# Substitutions in a nanobody designed against a Spirulina NUDIX protein

The target is a NUDIX domain-containing protein from Spirulina.

Target sequence: MAKKSKIRVIALALIHRGDDLFLSLGRDPETGREFCRALGGGVEFGETSADALRREFQEELQAELANVAYLGCIESLFTYNNIPHHEIIQLYRADFVDQKFYDLDVITFHEGDGCAKAERTKEARWIPLGELQTNPDRLVPAACWQYLDELAL

Starting nanobody, numbered sequentially rather than by an antibody scheme: DVQLVESGGGLVHPGGSLRLSCAASGRTSGILIMGWFRQAPGKDREFVAAIILGIRFTYYADSVQGRFTISRDNDKNSVYLQMNSLKPEDTAVYYCAAFELDGNSNHDDLEEYWGRGTQVTVSS

In silico complex, binder last:
């Protein structure tokens, strides 16, 4: 059977280190657009979005989160790799428990759905807010800009 | 939806000062970031300074840090660029930019608005 397009519920965390945001780096292979996005992942049946957020950070980064606080909901409709996506994003702020994550400028991690066949290696970095301002379209979804006043920057 | 009008450009001697103004009008409640970019003849447009309106966070290109100051009017959707210690290398057309959350794209992209530009010439 052909797979129908789905609406996904996603949990994402805005984490900051001073004026830097912790963001994954991406590029659309179809358009060449480079972008930055908060980390997290899909909410599974039977878990809250906060629980999904903690699970995803543990799975991808072996990172425990503290001070997890709900910021709001973003409806995100976009095209990536010429495929339309529809996400309902539960956005949180959070901190890392382990201080080691604040001491590294770049972290590589494996983004997965539990499938060992297709290993995906991604990069997350502390991105200065000033650098993002020089090309604001890089931060996706753009509604994340609205929530910066909820961070103690 | 958003209109930007720059003013304050002109001719000035090296070491002088100018103050640029940018007034935003129209549907301004969705504007998240305002800034200044410049373009010298034969060069690409380059970033100068920006402010995130909600948190008053400012950022400057290295070439202008310490000489230029971006600020906003609390009662208006206006931003200013105070340019001190001007150098011939600052000669360019200065463009005001605003970045608005695009209502048609439902949270995913910023809409960019640009002014027509104002000429700044620094010459002896």
């Amino acid at each position: 059977m052909a797979k129908k397009s789905k609406i996904r519920v996603i949990a994402l965390a805005l984490i900051h280190r001073g004026d830097d945001l912790f963001l994954s780096l991406g590029r659309d292979p179809e358009t060449g657009r480079e972008f930055c996005r908060a980390l997290g992942g899909g909410v599974e049946f039977g878990e809250t979005s906060a629980d999904a957020l903690r699970r995803e950070f543990q799975e991808e980064l072996q990172a425990e989160l503290a001070n997890v606080a709900y910021l709001g909901c973003i409806e995100s409709l976009f095209t990536y790799n010429n495929i339309p996506h529809h996400e309902i994003i539960q956005l949180y702020r959070a901190d890392f428990v382990d201080q080691k994550f604040y001491d590294l400028d770049v972290i590589t991690f494996h983004e997965g759905d539990g499938c060992a066949k297709a290993e995906r290696t991604k990069e997350a970095r502390w991105i200065p807010l000033g650098e993002l301002q020089t090309n604001p379209d890089r931060l996706v979804p753009a509604a994340c800009w609205q929530y910066l006043d909820e961070l103690a920057l | 939806d958003v209109q930007l009008v720059e003013s304050g450009g002109g001719l000035v001697h090296p070491g002088g000062s100018l103050r640029l103004s940018c007034a935003a009008s129209g549907r301004t409640s969705g504007i998240l970031i305002m800034g200044w970019f410049r373009q010298a003849p034969g060069k690409d447009r380059e970033f100068v300074a920006a402010i995130i309106l909600g948190i008053r966070f400012t950022y400057y290109a290295d070439s202008v840090q310490g000489r230029f100051t971006i600020s906003r009017d609390n009662d208006k959707n206006s931003v200013y660029l105070q340019m001190n210690s001007l150098k011939p290398e600052d000669t360019a057309v200065y463009y005001c930019a605003a970045f608005e959350l695009d209502g048609n794209s439902n949270h995913d992209d910023l809409e960019e608005y640009w002014g027509r530009g104002t000429q700044v010439t620094v010459s002896s």

All structures and outcomes here come from a prediction model, and real binding may differ.

## Leucine in place of Tyr59

Leucine in place of Tyr59, in the nanobody's CDR2, is predicted to impair binding severely compared with the reference, the best design so far and at present the starting one. The tyrosine rests against Gly130 and Thr134 on a target helix. The mutant cannot be placed on the target with confidence, so a need for the broad ring is only an inference.

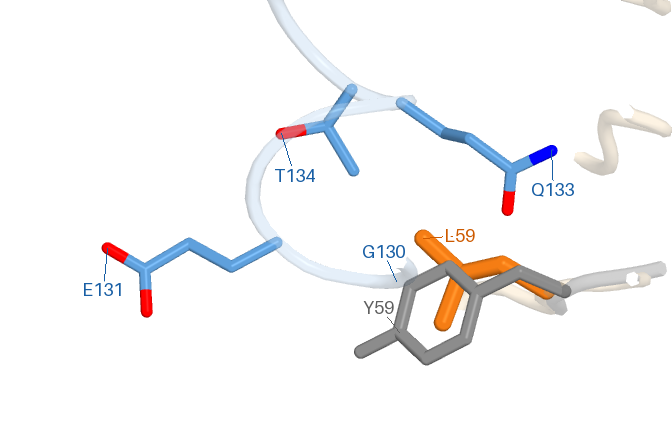
Leucine (orange) in place of Tyr59 (gray), with target residues Gly130, Glu131, Gln133 and Thr134 in blue. Here and below, any dashes link polar atoms that lie close in one sampled model; the text counts only contacts that most of the models share.

## Glutamine in place of His107

Glutamine in place of His107, in CDR3, is predicted to improve binding, and this mutant becomes the reference. Like histidine, glutamine lies against target Ile74 and Ala143 and hydrogen-bonds to the backbone of Glu75, Ala142 and Ala143. It adds a bond from its own backbone to that of Glu75, suggesting that the flexible side chain lets the loop fit the target strand better. Nearby, binder Asp108 trades its contact with target Leu77 for Phe78, and binder Leu101 leaves target Ala142.

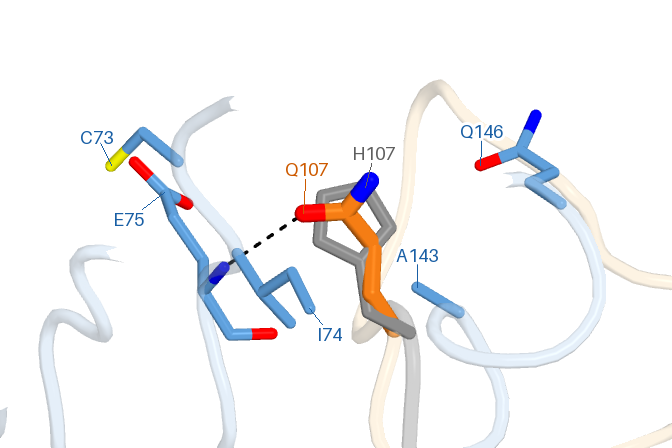
Glutamine in place of His107, with target residues including Ile74, Glu75 and Ala143.

## Lysine in place of Glu112

With lysine in place of Glu112, in CDR3, the mutant ranks about level with the reference and is not kept. The glutamate sits near another negative charge, target Asp137, whereas lysine touches that residue and forms a salt bridge. Such pairs often gain little where water competes for the charges, which may apply here.

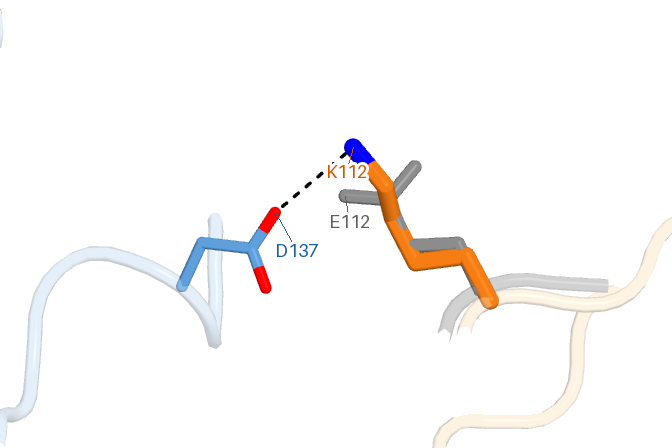
Lysine in place of Glu112, beside target Asp137.

## Arginine in place of Phe57

Arginine in place of Phe57, in CDR2, makes the nanobody less likely to bind, by the model. The phenyl ring contacts target Asp19, Leu129 and Gln133. Arginine forms a salt bridge with Asp19 and a hydrogen bond to the target backbone at Leu153, but gives up Leu129 and Gln133. Among other shifts, binder Tyr59 exchanges target Thr134 for Leu129. The new polar bonds apparently do not repay the loss of the ring.

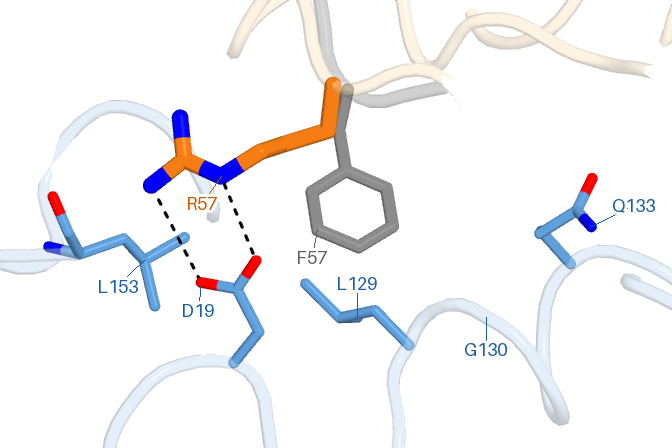
Arginine in place of Phe57, among target Asp19, Leu129, Gly130, Gln133 and Leu153.

## Serine in place of Asp108

The mutant with serine in place of Asp108, in CDR3, ranks better and takes over as the reference, retaining Gln107. Aspartate hydrogen-bonds to target Ser76 and touches Phe78 and Pro141. Serine drops those interactions but stays against Ser76, keeps the backbone bond with target Ala142, and hydrogen-bonds to the target backbone at Leu77. Binder Leu101 also regains target Ala142. A small, neutral hydroxyl may suit this strand better than a charged carboxylate.

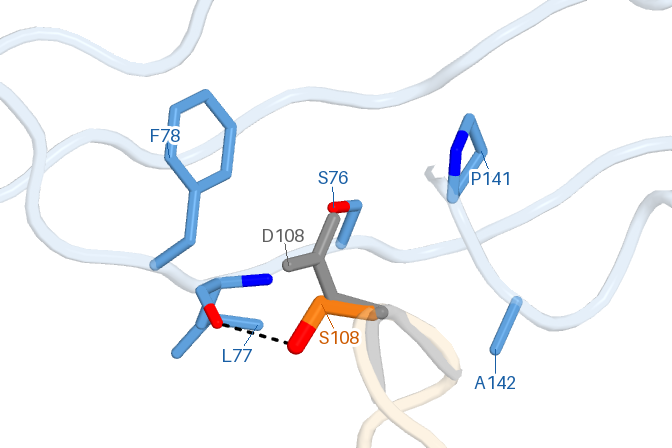
Serine in place of Asp108, with target Ser76, Leu77, Phe78, Pro141 and Ala142.

## Arginine in place of Phe57 and tyrosine in place of Phe99

Combining arginine in place of Phe57 with tyrosine in place of Phe99, in CDR3, is predicted to be harmful. Arginine again forms its salt bridge with target Asp19 and reaches Leu153 at the expense of Leu129 and Gln133. Either ring at position 99 meets target Pro136. Arginine is the likelier cause, given its earlier result alone.

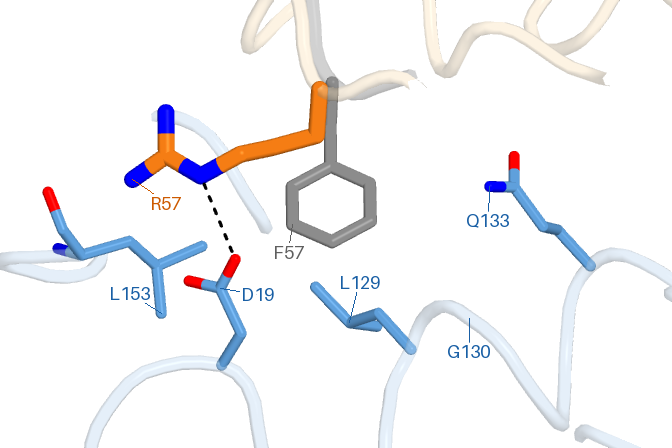
Arginine in place of Phe57 in the double mutant, near target Asp19, Leu129, Gln133 and Leu153.

## Tyrosine in place of Phe99

On its own, tyrosine in place of Phe99 is predicted to be harmless, with no gain to change the reference. Both rings lean on target Pro136, and the added hydroxyl finds no bonding partner on the target. This supports arginine as the liability in the preceding pair.

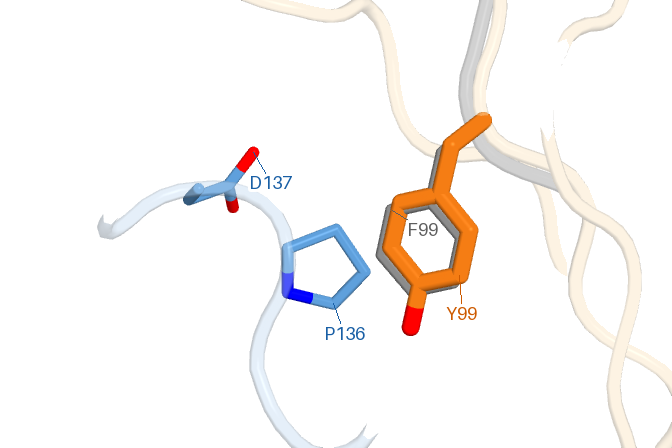
Tyrosine in place of Phe99, beside target Pro136 and Asp137.

## Arginine in place of Phe57 and phenylalanine in place of Leu110

Arginine in place of Phe57, together with phenylalanine in place of Leu110 in CDR3, ranks far worse than the reference. Arginine pairs with target Asp19 and bonds through its backbone to Gln133, but the original ring's packing is gone. Binder Phe110 touches the same target residues as leucine: Pro136, Ala142 and Trp145. The larger drop than in the earlier arginine mutants hints at crowding there, though the phenylalanine is not tested alone.

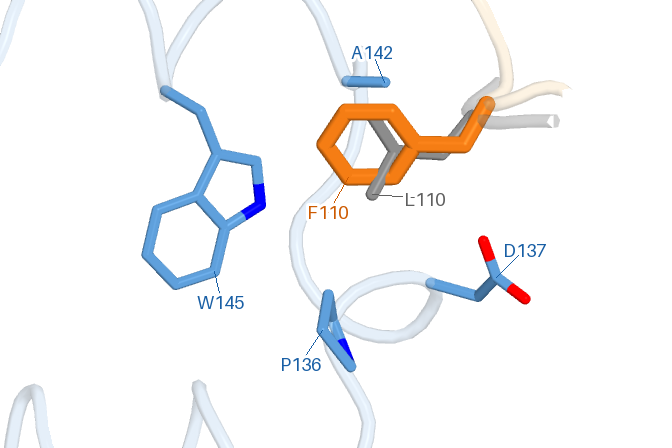
Phenylalanine in place of Leu110, with target Pro136, Asp137, Ala142 and Trp145.

## Lysine in place of Glu112, alongside Ser108

Lysine in place of Glu112, now in the reference containing Ser108, leaves predicted binding essentially unchanged and is set aside. Once more, a salt bridge replaces the like-charge pairing with target Asp137. The sign of this charge seems to matter little.

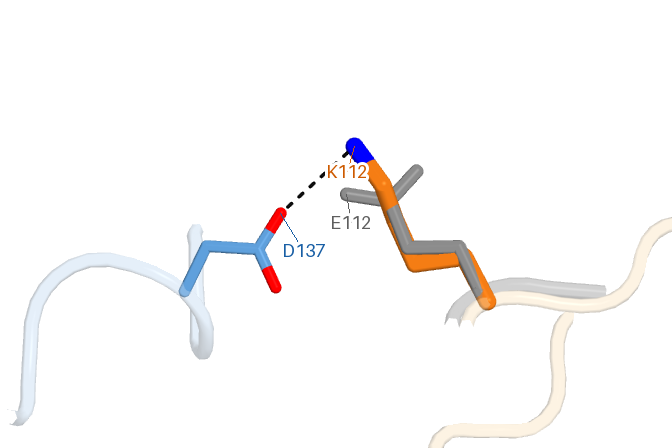
Lysine in place of Glu112, shown with target Asp137.

## Glutamine in place of Ala50

By the model, a nanobody with glutamine in place of Ala50, in CDR2, is much less likely to bind. Alanine's methyl group sits against target Gln133. Glutamine keeps that contact and adds a hydrogen bond from its backbone, so the contacts do not explain the loss. There may be too little room for a longer side chain.

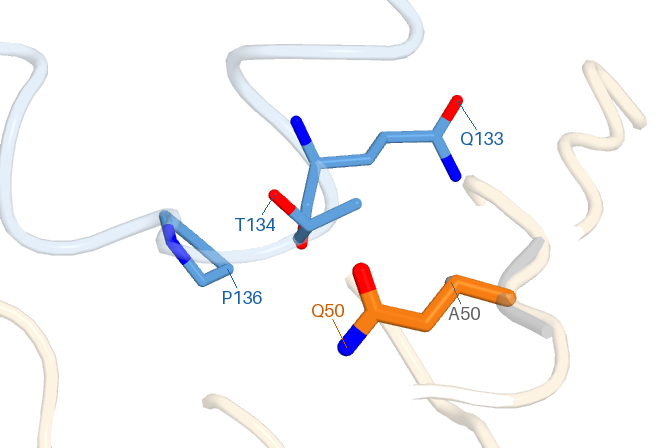
Glutamine in place of Ala50, near target Gln133, Thr134 and Pro136.

## Aspartate in place of Phe57

Aspartate in place of Phe57 is predicted to be very harmful. It hydrogen-bonds to target Gln133, but loses the ring's packing against Asp19, Leu129 and Gln133 and brings a negative charge close to Asp19. Since both charges fare badly at this position, the nonpolar ring is probably what counts, with repulsion a plausible extra cost for aspartate.

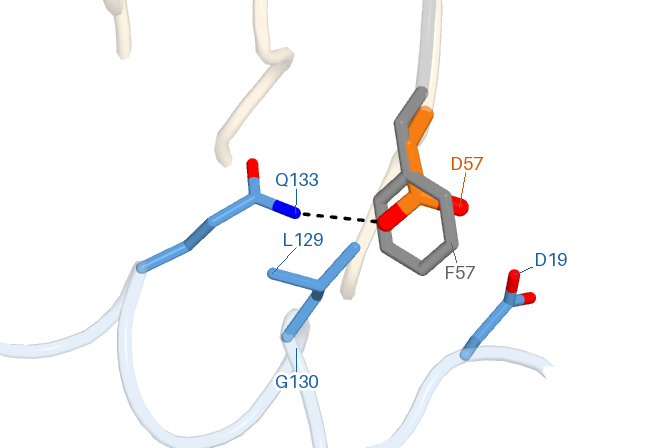
Aspartate in place of Phe57, among target Asp19, Leu129, Gly130 and Gln133.

## Phenylalanine in place of Ile33 and tyrosine in place of Gly54

Phenylalanine in place of Ile33, in CDR1, and tyrosine in place of Gly54, in CDR2, are together predicted to impair binding greatly. Phenylalanine preserves isoleucine's contacts with target Pro136 and Trp145. Where glycine only grazes target Asp149, tyrosine lies against Gln146 and Asp149 and hydrogen-bonds to the backbone of Trp145 and Gln146. These added contacts do not account for the result. Either ring could be too bulky, and their effects cannot be separated.

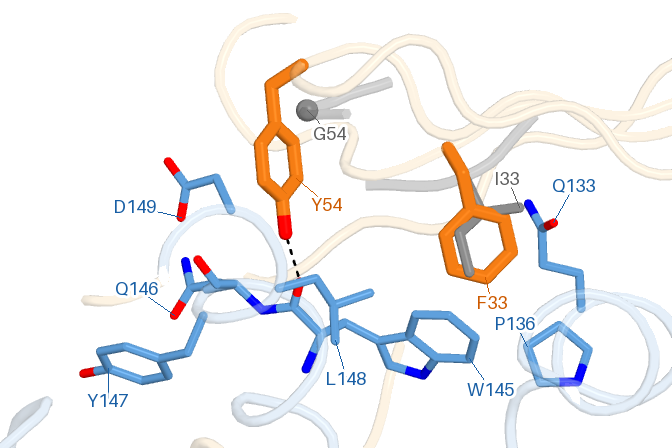
Phenylalanine in place of Ile33 and tyrosine in place of Gly54, with target residues including Pro136, Trp145, Gln146 and Asp149.

## Alanine in place of Gly54 and aspartate in place of Glu112

Pairing alanine in place of Gly54 with aspartate in place of Glu112 is predicted to be helpful, and both enter the reference. Alanine has no lasting target contact, where glycine brushes Asp149. The shorter acid stops pressing against target Asp137, although their charges remain close. The contacts offer little explanation. Alanine might stiffen CDR2, or aspartate might ease an awkward approach, but neither can be credited alone.

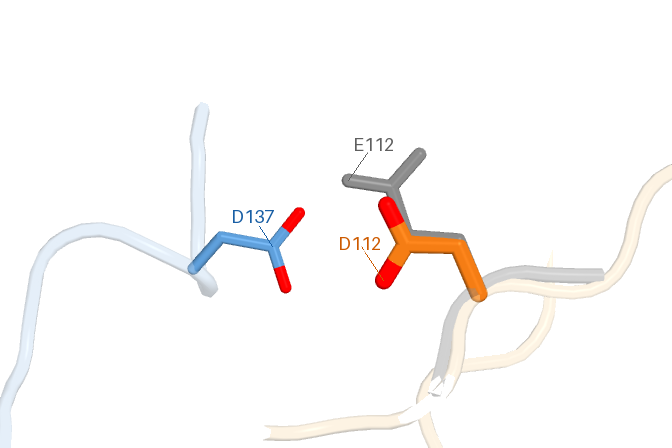
Aspartate in place of Glu112, beside target Asp137.

## Methionine in place of Ala50

Methionine in place of Ala50 ranks far worse. In this reference, alanine both touches target Gln133 and bonds to it through the backbone. Methionine does the same and extends to target Pro136, while binder Ile55 loses target Leu148. With polar glutamine and nonpolar methionine both faring poorly, size is the likely problem.

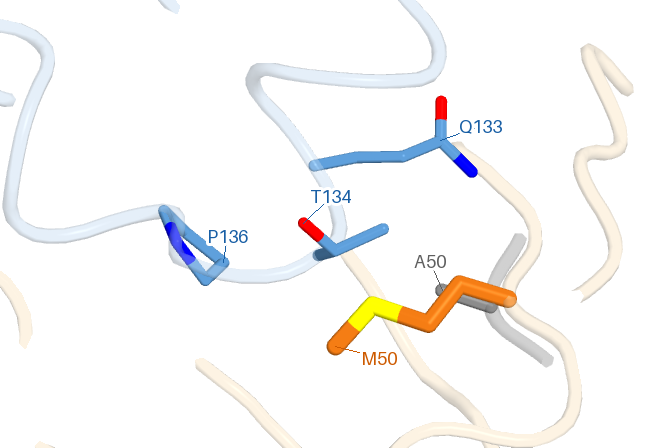
Methionine in place of Ala50, near target Gln133, Thr134 and Pro136.

## Histidine in place of Ile52

With histidine in place of Ile52, in CDR2, the nanobody is about as likely to bind, by the model, and the reference stands. Isoleucine spans target Leu129, Gln133 and Trp145. Histidine retains only Trp145 but adds a hydrogen bond to its backbone, and binder Phe57 picks up target Gly130. The new interactions may offset packing lost around Gln133.

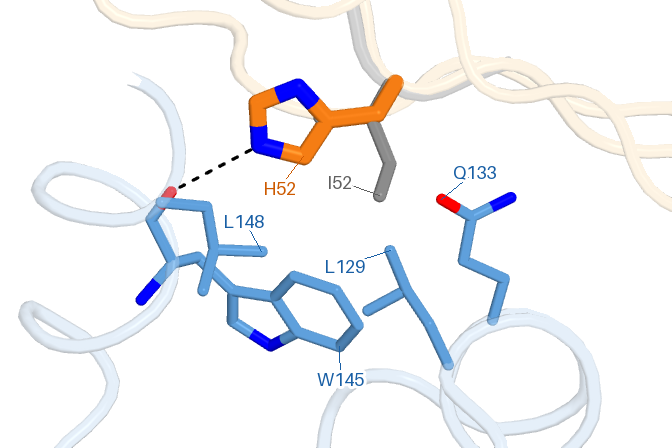
Histidine in place of Ile52, with target Leu129, Gln133, Trp145 and Leu148.

## Aspartate in place of Ile33

Putting aspartate in place of Ile33 is predicted to impair binding sharply. Isoleucine nestles against the rings of target Pro136 and Trp145. The model finds no reliable arrangement for the mutant, so its contacts are unknown. Burying a charge against this nonpolar surface would presumably be costly.

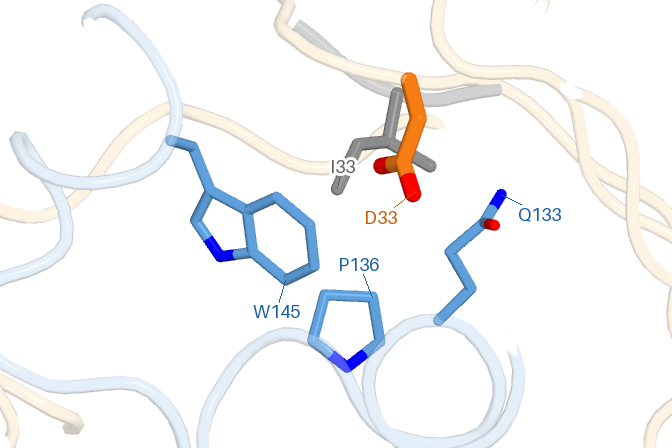
Aspartate in place of Ile33, overlaid on the reference's pose, with target Gln133, Pro136 and Trp145.

## Glutamine in place of Thr58

Glutamine in place of Thr58, in CDR2, ranks about the same and is not carried forward. Threonine scarcely reaches target Gln133, and glutamine makes no consistent contact, although the backbone of binder Phe57 gains a hydrogen bond to Gln133. The side chain at position 58 appears peripheral to the interface.

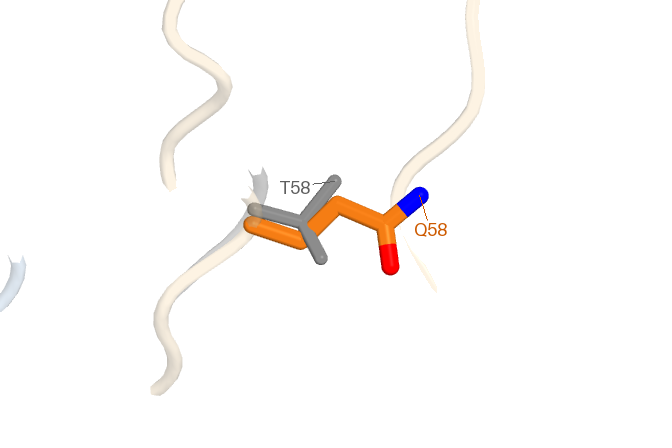
Glutamine in place of Thr58, with no target residue near enough to be drawn.

## Serine in place of Leu32

Serine in place of Leu32, in CDR1, makes binding far less likely, by the model. Leucine lies along target Gln146, while the smaller serine only skims Trp145 and Gln146. Gains elsewhere, including a hydrogen bond from the backbone of binder Gly30 to Gln146, seem unable to replace leucine's nonpolar cover of this helix.

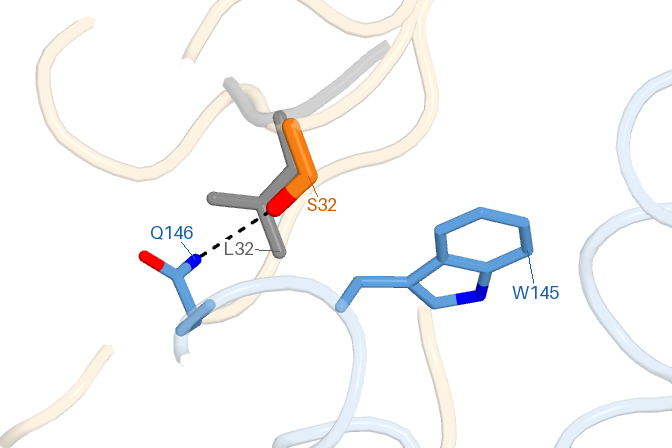
Serine in place of Leu32, beside target Trp145 and Gln146.

## The final design

The best design overall ranks far better than the start and has a confidently predicted interface. It carries alanine in place of Gly54, glutamine in place of His107, serine in place of Asp108 and aspartate in place of Glu112.

Final sequence: DVQLVESGGGLVHPGGSLRLSCAASGRTSGILIMGWFRQAPGKDREFVAAIILAIRFTYYADSVQGRFTISRDNDKNSVYLQMNSLKPEDTAVYYCAAFELDGNSNQSDLEDYWGRGTQVTVSS

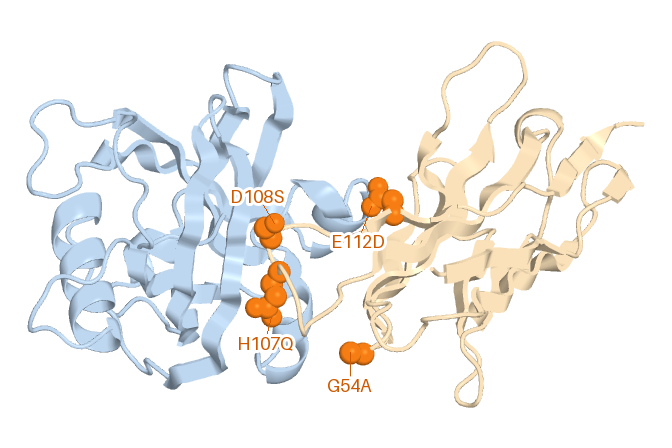
The whole final complex, with the target pale blue, the nanobody pale orange and the side chains that differ from the start as orange spheres.

## What this target wants from a binder

Against the target's helices, the predictions favor nonpolar and aromatic side chains of well-matched size. Binder Leu32 covers target Gln146, while binder Ile33 and Leu110 meet target Pro136 and Trp145. The binder's Phe57 and Tyr59 rings lie over the target stretch from Leu129 to Thr134, and position 50 does best as a small alanine.

Along the target strand from Ile74 to Leu77, the predictions favor neutral polar residues that bond to the backbone: glutamine at binder position 107 and serine at 108. Alanine at 54 and aspartate at 112 are supported only as a pair. Histidine at 52, glutamine at 58, tyrosine at 99 and lysine at 112 are tolerated without benefit.

The model disfavors a charge at binder position 33 or 57, a long side chain at 50, serine at 32 and leucine at 59. Aromatic rings at 33, 54 and 110 are suspect, though seen only in double mutants. Throughout, the predictions favor preserving close nonpolar packing over trading it for an extra salt bridge or hydrogen bond.